The target is a bacterial PAS domain-containing protein.

Target sequence: MARKPPRTDFSFNAESLLAEMPTVSYICENDEFYTMRYISSSILLTLGYQADEFIDNAKVFAASVAHPEDLETIDAFAESLLSTRQTMTARVRLVRRDGTVFPCLLVSRAICHPKTGEAVAFSGTVVDISGEPGLQGPTGILTKPKQTG

Starting binder sequence: PTREERLLDKIQILAAEAIKLLAEVLKKQLADMDPGEARRKIRRIMVAENAKLNQKVQGMIDAGEDLEDIIDWLQDIIDELKAEL

Here is the predicted structure of the unmutated complex.
């Protein structure tokens, strides 16, 4: 019993999980660029970009992937994440690297500094719903924020 | 990577730099505006200008323009934007 077990061909860790997810996970800032501090490599399957194209704004994410008509909704969504501090969902259109427009859900929340409570980033997931006829609908924020009490 | 691939990559980097510089110029021009309103306006302008810039660059490539000439053209845009800071 002296030998170590063989390593598997598949690594079971956070990075391999995020790479294999059918959705795109991200951490971004609420600056004018929506600067991406992290994007999972699964972005390649969903948007057609390599993740490192956006790191440190080598390519501006918002300018590349946001549908121009939906930018106001994305901005309102970001403001709602800040004001509500809740997980929220919006339906918006994004643009793939090849120029195709597709509907998605953005599921996101604000990340807050543990000492100050200040929102320092957003974390979220992009879910491509182009193949989901039951999820189609108008662009907009879908979540009604919970009331206190 | 081939020489062509390196030049195309540089074109993408310069185009992205131009858009970032545009955002900085707009921040200066909109310094008296409410910061949230300015940020939203800058985003709207950046999305539109990036689409136009990428379409123009692709058109120059499709027309067979020398990639080094495209780089020089982008550098001129960058230099003009820097002069506005």
């Amino acid at each position: 019993m002296a030998r170590k077990p063989p390593r598997t061909d598949f690594s079971f860790n956070a990075e391999s999980l995020l790479a294999e997810m059918p959705t795109v996970s991200y951490i971004c800032e609420n600056d004018e660029f929506y600067t991406m501090r992290y994007i999972s490599s699964s972005i390649l399957l969903t948007l057609g970009y390599q993740a490192d194209e956006f790191i440190d704004n080598a390519k501006v994410f918002a300018a590349s992937v946001a549908h121009p008509e939906d930018l106001e909704t994305i901005d309102a969504f970001a403001e709602s994440l800040l004001s509500t501090r809740q997980t929220m969902t919006a339906r918006v259109r994004l643009v793939r690297r090849d120029g195709t427009v597709f509907p998605c859900l953005l599921v996101s929340r604000a990340i807050c500094h543990p000492k100050t409570g200040e929102a320092v980033a957003f974390s979220g997931t992009v879910v491509d719903i182009s193949g989901e006829p039951g999820l189609q609908g108008p662009t907009g924020i879908l979540t009604k924020p919970k009331q206190t009490g | 990577p081939t020489r062509e691939e390196r030049l195309l990559d540089k074109i993408q980097i310069l185009a992205a730099e131009a858009i970032k510089l545009l955002a900085e110029v707009l921040k200066k021009q909109l310094a008296d505006m409410d910061p949230g309103e300015a940020r939203r306006k800058i985003r709207r302008i950046m999305v539109a200008e990036n689409a136009k810039l990428n379409q123009k660059v692709q058109g120059m490539i499709d027309a067979g323009e020398d990639l080094e000439d495209i780089i020089d053209w982008l550098q001129d845009i960058i230099d003009e934007l820097k002069a506005e800071l």

All structures and outcomes here come from computational prediction rather than measurement, so real binding may differ.

Problem: In the binder's first helix, A16 grazes target A58 and K59, and K27 forms a salt bridge with target E32. In its second, I42 packs against that same glutamate. What happens with A to K at position 16, K to N at 27 and I to Y at 42?

Solution: The predicted effect is strongly negative, and the model cannot place the binder reliably. Losing the salt bridge could contribute, as could putting a lysine beside the target's K59.

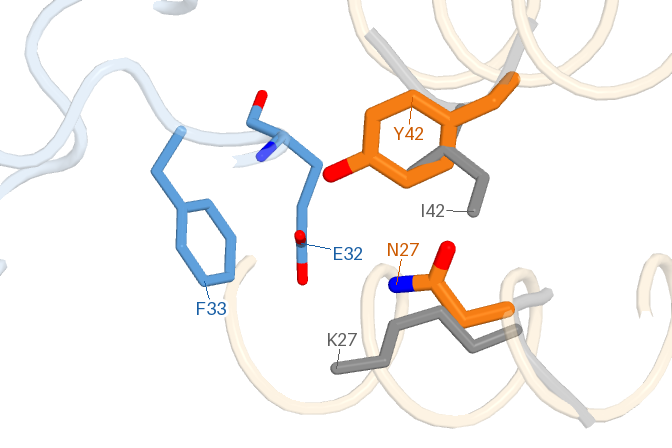
Positions 42 (I to Y) and 27 (K to N) near target E32 and F33, overlaid on the starting pose, with old side chains gray, new ones orange and target residues blue. In every panel, a dashed line is a polar contact in that particular model; only those that persist from model to model count as bonds in the text.

Problem: Binder R39, in the second helix, lies against target N30, D31 and E32, hydrogen bonds to the N30 backbone and pairs with target E79. Binder A63 and W73 make no lasting target contact. How does the design fare with R to V at position 39, A to G at 63 and W to F at 73?

Solution: This is a much better predicted binder, and it becomes the parent sequence. V39 touches only target E32, while G63 and F73 stay off the interface. Binder D9 gains a salt bridge with target K59, against which binder Q12 and A16 now pack, although some second-helix contacts are lost. A shorter residue at 39 may let the first helix settle closer, but the three substitutions cannot be separated.

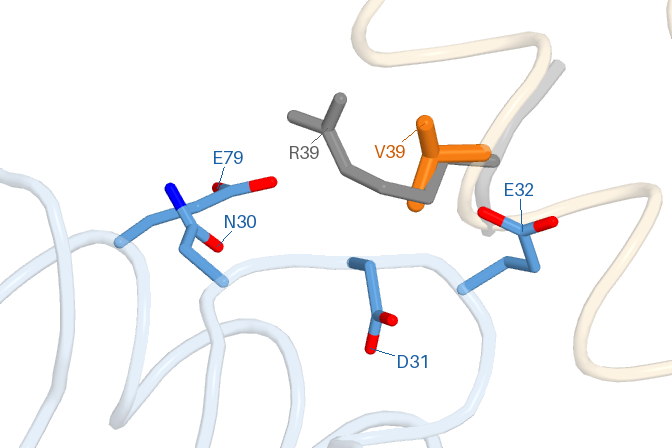
R to V at position 39, with target N30, D31, E32 and E79.

Problem: Binder A16 rests on target K59 and F61, and binder K20 on target F33, N57 and F61. Binder R43, in the second helix, hydrogen bonds to target D31, E32 and Y34 and pairs with target D75. What follows from A to N at position 16, K to F at 20 and R to D at 43?

Solution: The variant ranks far lower, with no dependable binding mode. Charge reversal at 43 is a likely cause, since aspartate would face an acidic patch without arginine's hydrogen bond donors.

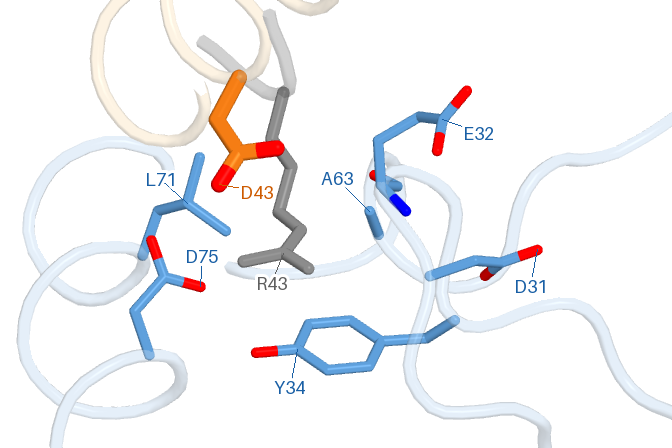
R to D at position 43, overlaid on the parent's pose, with target D31, E32, Y34 and D75.

Problem: Binder D9 pairs with target K59, binder R40 with target E79, and binder M46 packs against target F33 and F61. What is the effect of D to P at position 9, R to K at 40 and M to H at 46?

Solution: The set is predicted to be highly deleterious, leaving the binder's placement uncertain. Proline removes a charge and may distort the first helix, while histidine brings polarity to an aromatic patch.

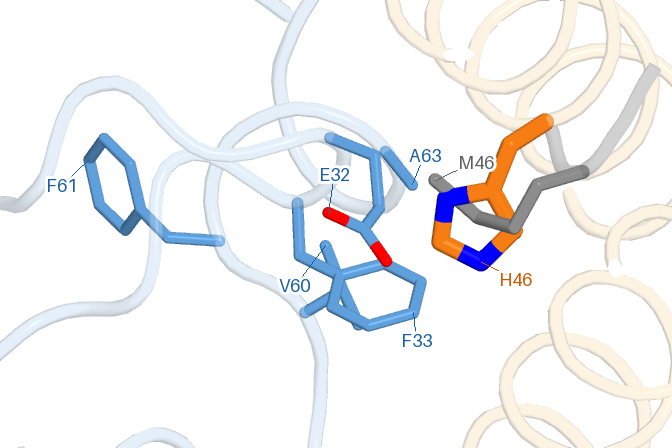
M to H at position 46, with target E32, F33 and F61.

Problem: Binder I13 touches target K59, binder A23 sits against target E32 and F33, and binder R44 lies on target L71. What comes of I to P at position 13, A to R at 23 and R to K at 44?

Solution: These substitutions are predicted to impair binding severely, and no reliable complex emerges. Proline tends to break helices, and arginine may not fit where alanine did.

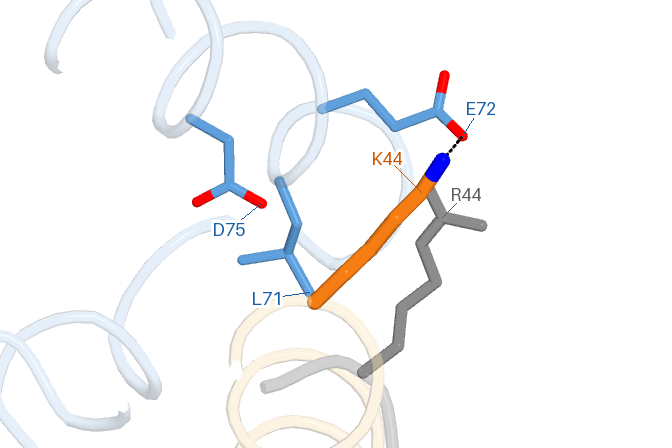
R to K at position 44, with target L71, E72 and D75.

Problem: Binder I19, in the first helix, packs against target F61, and binder I42 against target E32. How do I to V at position 19 and I to F at 42 affect the design?

Solution: It ranks far below the parent sequence, and the model cannot settle on a pose. Both sites stay hydrophobic, so shape may be the issue: valine reaches less far, and phenylalanine needs more room.

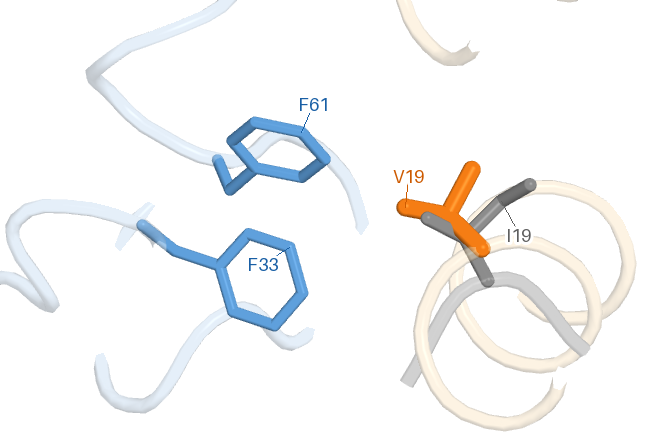
I to V at position 19, with target F33 and F61.

Problem: Binder K20 lies across target F33, N57 and F61, while binder Q55 and E65 have no stable target contacts. What happens with K to R at position 20, Q to E at 55 and E to V at 65?

Solution: The combination is predicted to be beneficial and becomes the parent sequence. R20 packs against target N57 and F61 and hydrogen bonds to the N57 backbone, while E55 and V65 remain off the interface. Binder R43 gains a hydrogen bond to target N30, and binder N50 gains one to target S64. Arginine's broad, donor-rich tip plausibly suits this target loop, though the other substitutions may contribute.

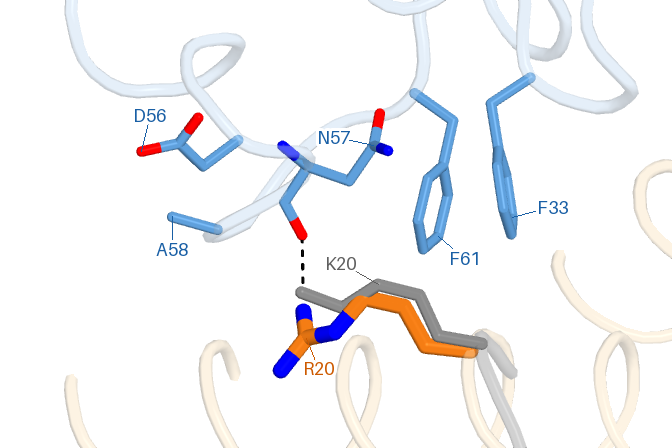
K to R at position 20, with target F33, N57 and F61.

Problem: Binder A16 contacts target K59 and F61, binder I42 contacts target E32, and binder R44 lies on target L71 while pairing with target D75. What about A to Q at position 16, I to L at 42 and R to Q at 44?

Solution: The result is a far poorer predicted binder with no trustworthy pose. Glutamine may crowd position 16, and at 44 it cannot form a salt bridge.

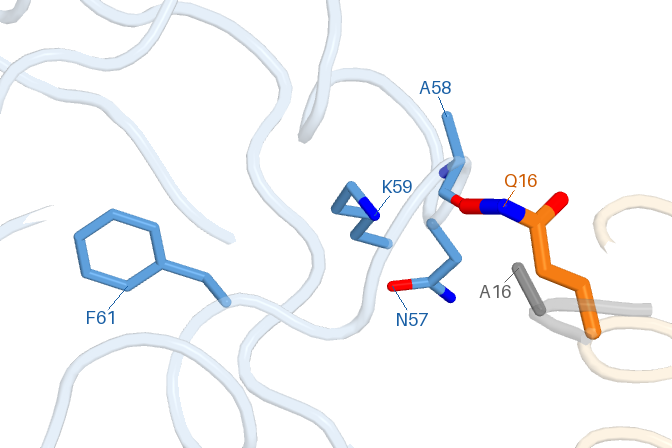
A to Q at position 16, with target K59 and F61.

Problem: Binder Q12, in the first helix, touches target K59, and binder R40 pairs with target E79. What follows from Q to Y at position 12 and R to N at 40?

Solution: The predicted effect is strongly negative, and the binder shifts on the target. Y12 packs against target R97, N40 has no lasting contact, and binder D9, I13 and A16 lose contacts with target K59 or F61. The bulky ring may displace the first helix just as the second loses its link to E79.

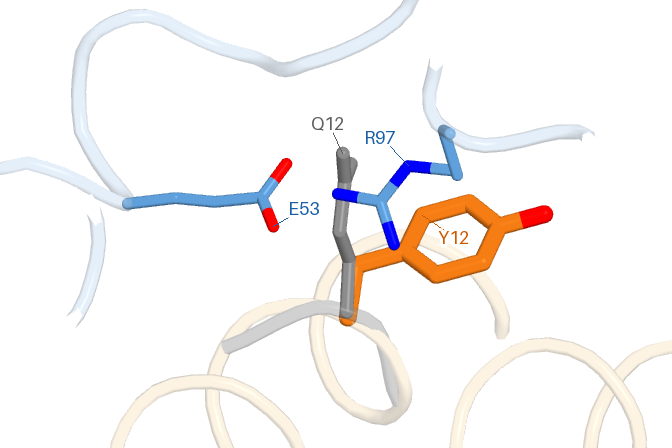
Q to Y at position 12, with the old binder overlaid on the new pose, near target E53 and R97.

Problem: Binder D9 forms a salt bridge with target K59, and binder I19 rests on target F61. How does the design respond to D to N at position 9 and I to R at 19?

Solution: It ranks much lower, and its position on the target becomes unclear. Asparagine gives up the charge pairing, and arginine probably fits poorly at a hydrophobic contact.

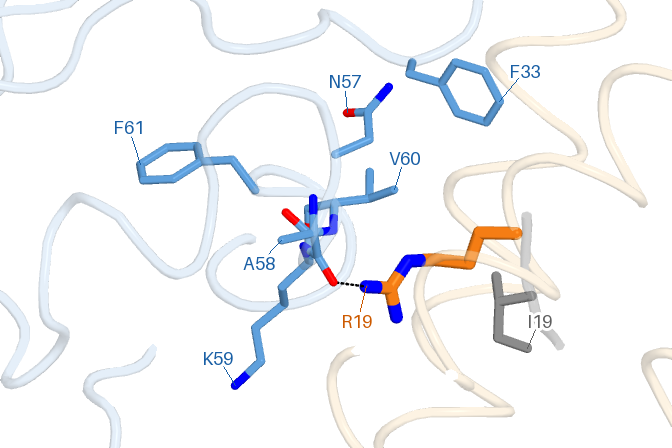
I to R at position 19, with target F33, K59 and F61.

Problem: Binder I13 touches target K59 and binder R40 pairs with target E79. Binder R43 hydrogen bonds to target N30, D31 and Y34 and pairs with target D75. What is the effect of I to V at position 13, R to Y at 40 and R to W at 43?

Solution: These changes are predicted to impair binding greatly, with no convincing pose. The aromatic rings add bulk and remove positive charge, which probably suits this acidic surface badly.

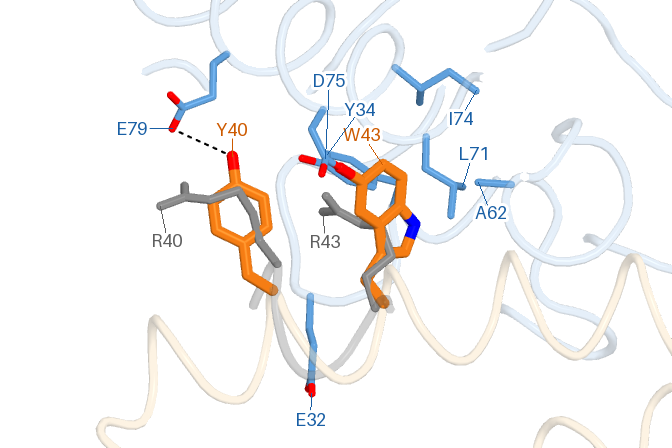
R to W at position 43 and R to Y at 40, with target Y34, D75 and E79.

Problem: Binder D9 pairs with target K59, binder R20 hydrogen bonds to the backbone of target N57, and binder V39 touches target D31. What comes of D to W at position 9, R to N at 20 and V to G at 39?

Solution: The set is predicted to be very deleterious, and the model finds no secure placement. Tryptophan cannot keep the salt bridge, asparagine may fall short of the target loop, and glycine can loosen a helix.

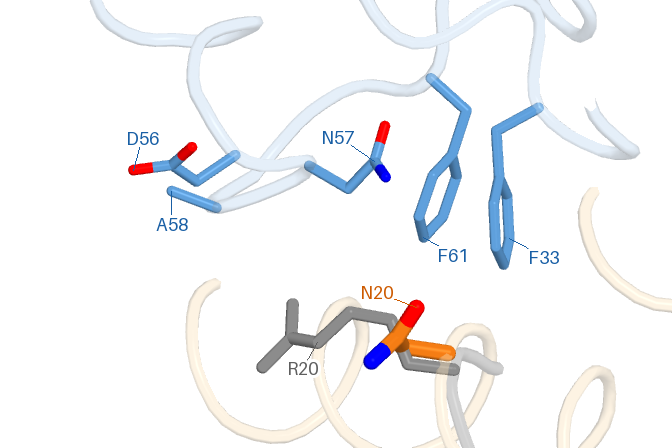
R to N at position 20, overlaid on the parent's pose, with target F33, N57 and F61.

Problem: Binder Q12 packs against target K59, and binder M46 against target F33 and F61. What happens with Q to E at position 12 and M to I at 46?

Solution: The pair is predicted to improve binding and is carried forward as the parent sequence. E12 still touches target K59 and adds a salt bridge with target R97, while I46 packs against target F33 alone. The new charge pairing may outweigh repulsion from nearby target E53, though isoleucine could share the credit.

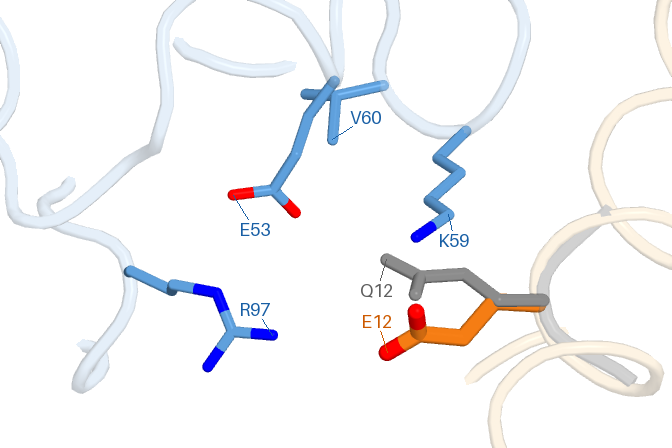
Q to E at position 12, with target E53, K59 and R97.

Problem: Binder V39 touches target D31, while binder Q75 and E84, in the third helix, make no lasting target contact. What about V to K at position 39, Q to N at 75 and E to Q at 84?

Solution: The variant ranks far lower. K39 lies against target N30, D31 and E32 and hydrogen bonds to the N30 backbone, much as the original arginine did. N75 and Q84 stay off the interface, and binder R20 loses contact with target F33. The contacts do not readily explain the drop, but both long, basic residues at 39 occur in lower-ranking designs.

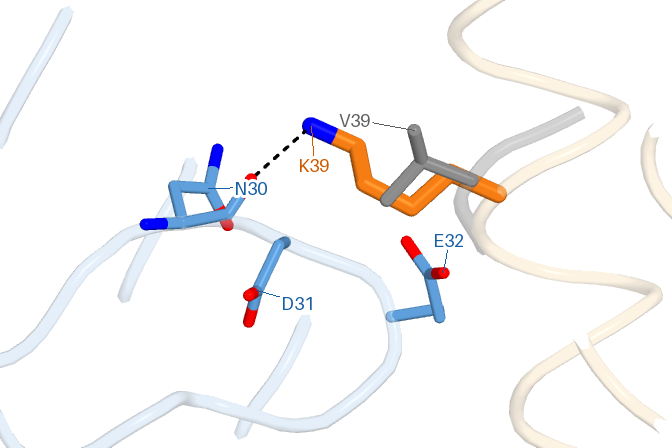
V to K at position 39, with target N30, D31 and E32.

Problem: Binder A16 rests on target K59 and F61, and binder K27 pairs with target E32. Binder N50, in the second helix, touches target F61 and hydrogen bonds to target S64. What follows from A to G at position 16, K to R at 27 and N to H at 50?

Solution: This is a poorer predicted binder. R27 keeps the salt bridge, but G16 only brushes target F61, and H50 touches that ring without bonding to S64. The lost packing and hydrogen bond are plausible causes.

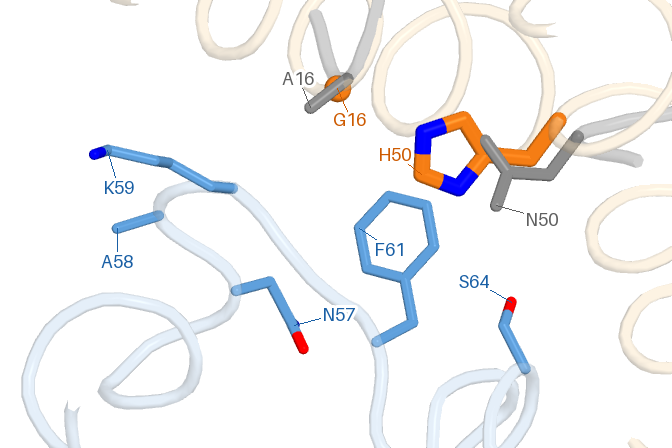
N to H at position 50 and A to G at 16, with target K59, F61 and S64.

Problem: Binder R20 contacts target F33, N57 and F61, binder K27 pairs with target E32, and binder R44 meets target L71 and D75. How does the design fare with R to Y at position 20, K to R at 27 and R to M at 44?

Solution: The predicted effect is negative. Y20 keeps only the target F33 contact, M44 just grazes target L71, and R27 still pairs with E32. Losing the N57 hydrogen bond and D75 salt bridge may explain this, although R27 cannot be ruled out.

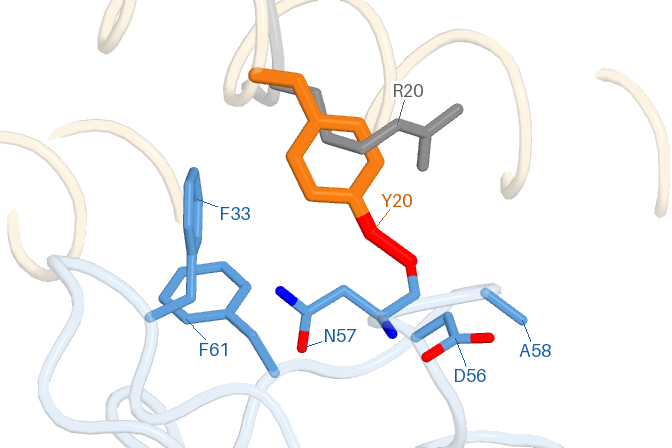
R to Y at position 20, with target F33, N57 and F61.

Problem: Binder A23 sits against target E32 and F33, and binder R43 bonds with target N30, D31, Y34 and D75. What is the effect of A to S at position 23 and R to Q at 43?

Solution: The design ranks far lower and lacks a credible pose. Glutamine can hydrogen bond but has neither arginine's reach nor its charge, and serine may be too polar beside F33.

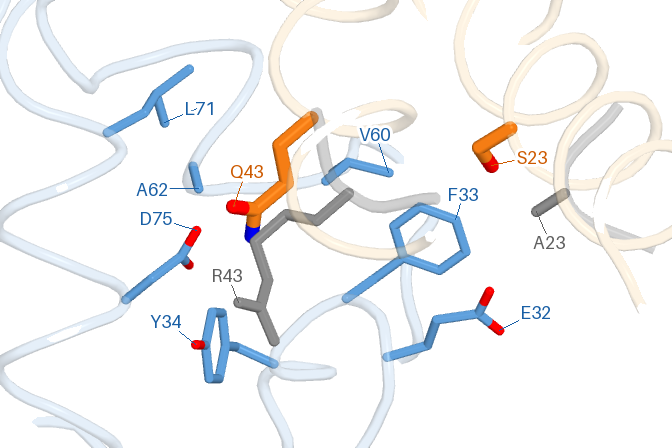
R to Q at position 43 and A to S at 23, with target E32, F33, Y34 and D75.

Problem: Binder A23 and I46 both pack against target F33, and binder K27 pairs with target E32. What comes of A to L at position 23, K to P at 27 and I to V at 46?

Solution: The substitutions are predicted to be strongly deleterious, leaving no well-defined complex. Proline removes the salt bridge and may kink the helix, while leucine could crowd F33 and valine could fall short of it.

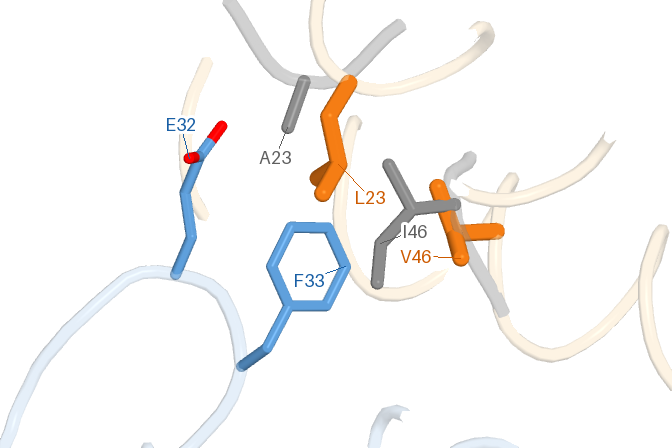
A to L at position 23 and I to V at 46, with target E32 and F33.

The best design overall carries Q to E at position 12, K to R at 20, R to V at 39, M to I at 46, Q to E at 55, A to G at 63, E to V at 65 and W to F at 73. It ranks far above the starting binder, and its interface is modelled with confidence.

Final binder sequence: PTREERLLDKIEILAAEAIRLLAEVLKKQLADMDPGEAVRKIRRIIVAENAKLNEKVQGMIDGGVDLEDIIDFLQDIIDELKAEL

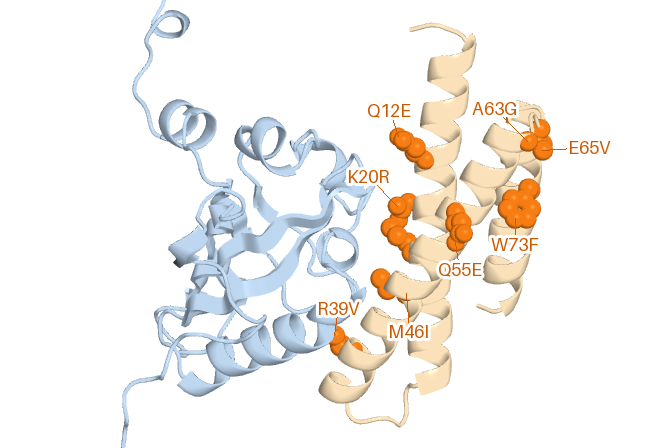
The whole final complex, with the target pale blue, the binder pale orange and side chains that differ from the start as orange spheres.

The predictions favor a binder whose first two helices fit closely around target E32, F33 and F61. That means alanine at binder positions 16 and 23, isoleucine at 19, 42 and 46, and a compact valine at 39. Binder R20 reaches the backbone of target N57, and binder N50 hydrogen bonds to target S64.

They also favor matched charges around this patch. Acidic binder residues at 9 and 12 meet target K59 and R97, while basic ones at 27, 40, 43 and 44 meet target E32, D75 and E79. Binder R43 additionally hydrogen bonds to target N30, D31 and Y34, and every variant replacing it loses a reliable pose.

The predictions argue against removing those charges, putting proline in the first helix, enlarging the alanines or placing a long, basic side chain at 39. Because every round changes several residues at once, each preference is an inference from combined substitutions.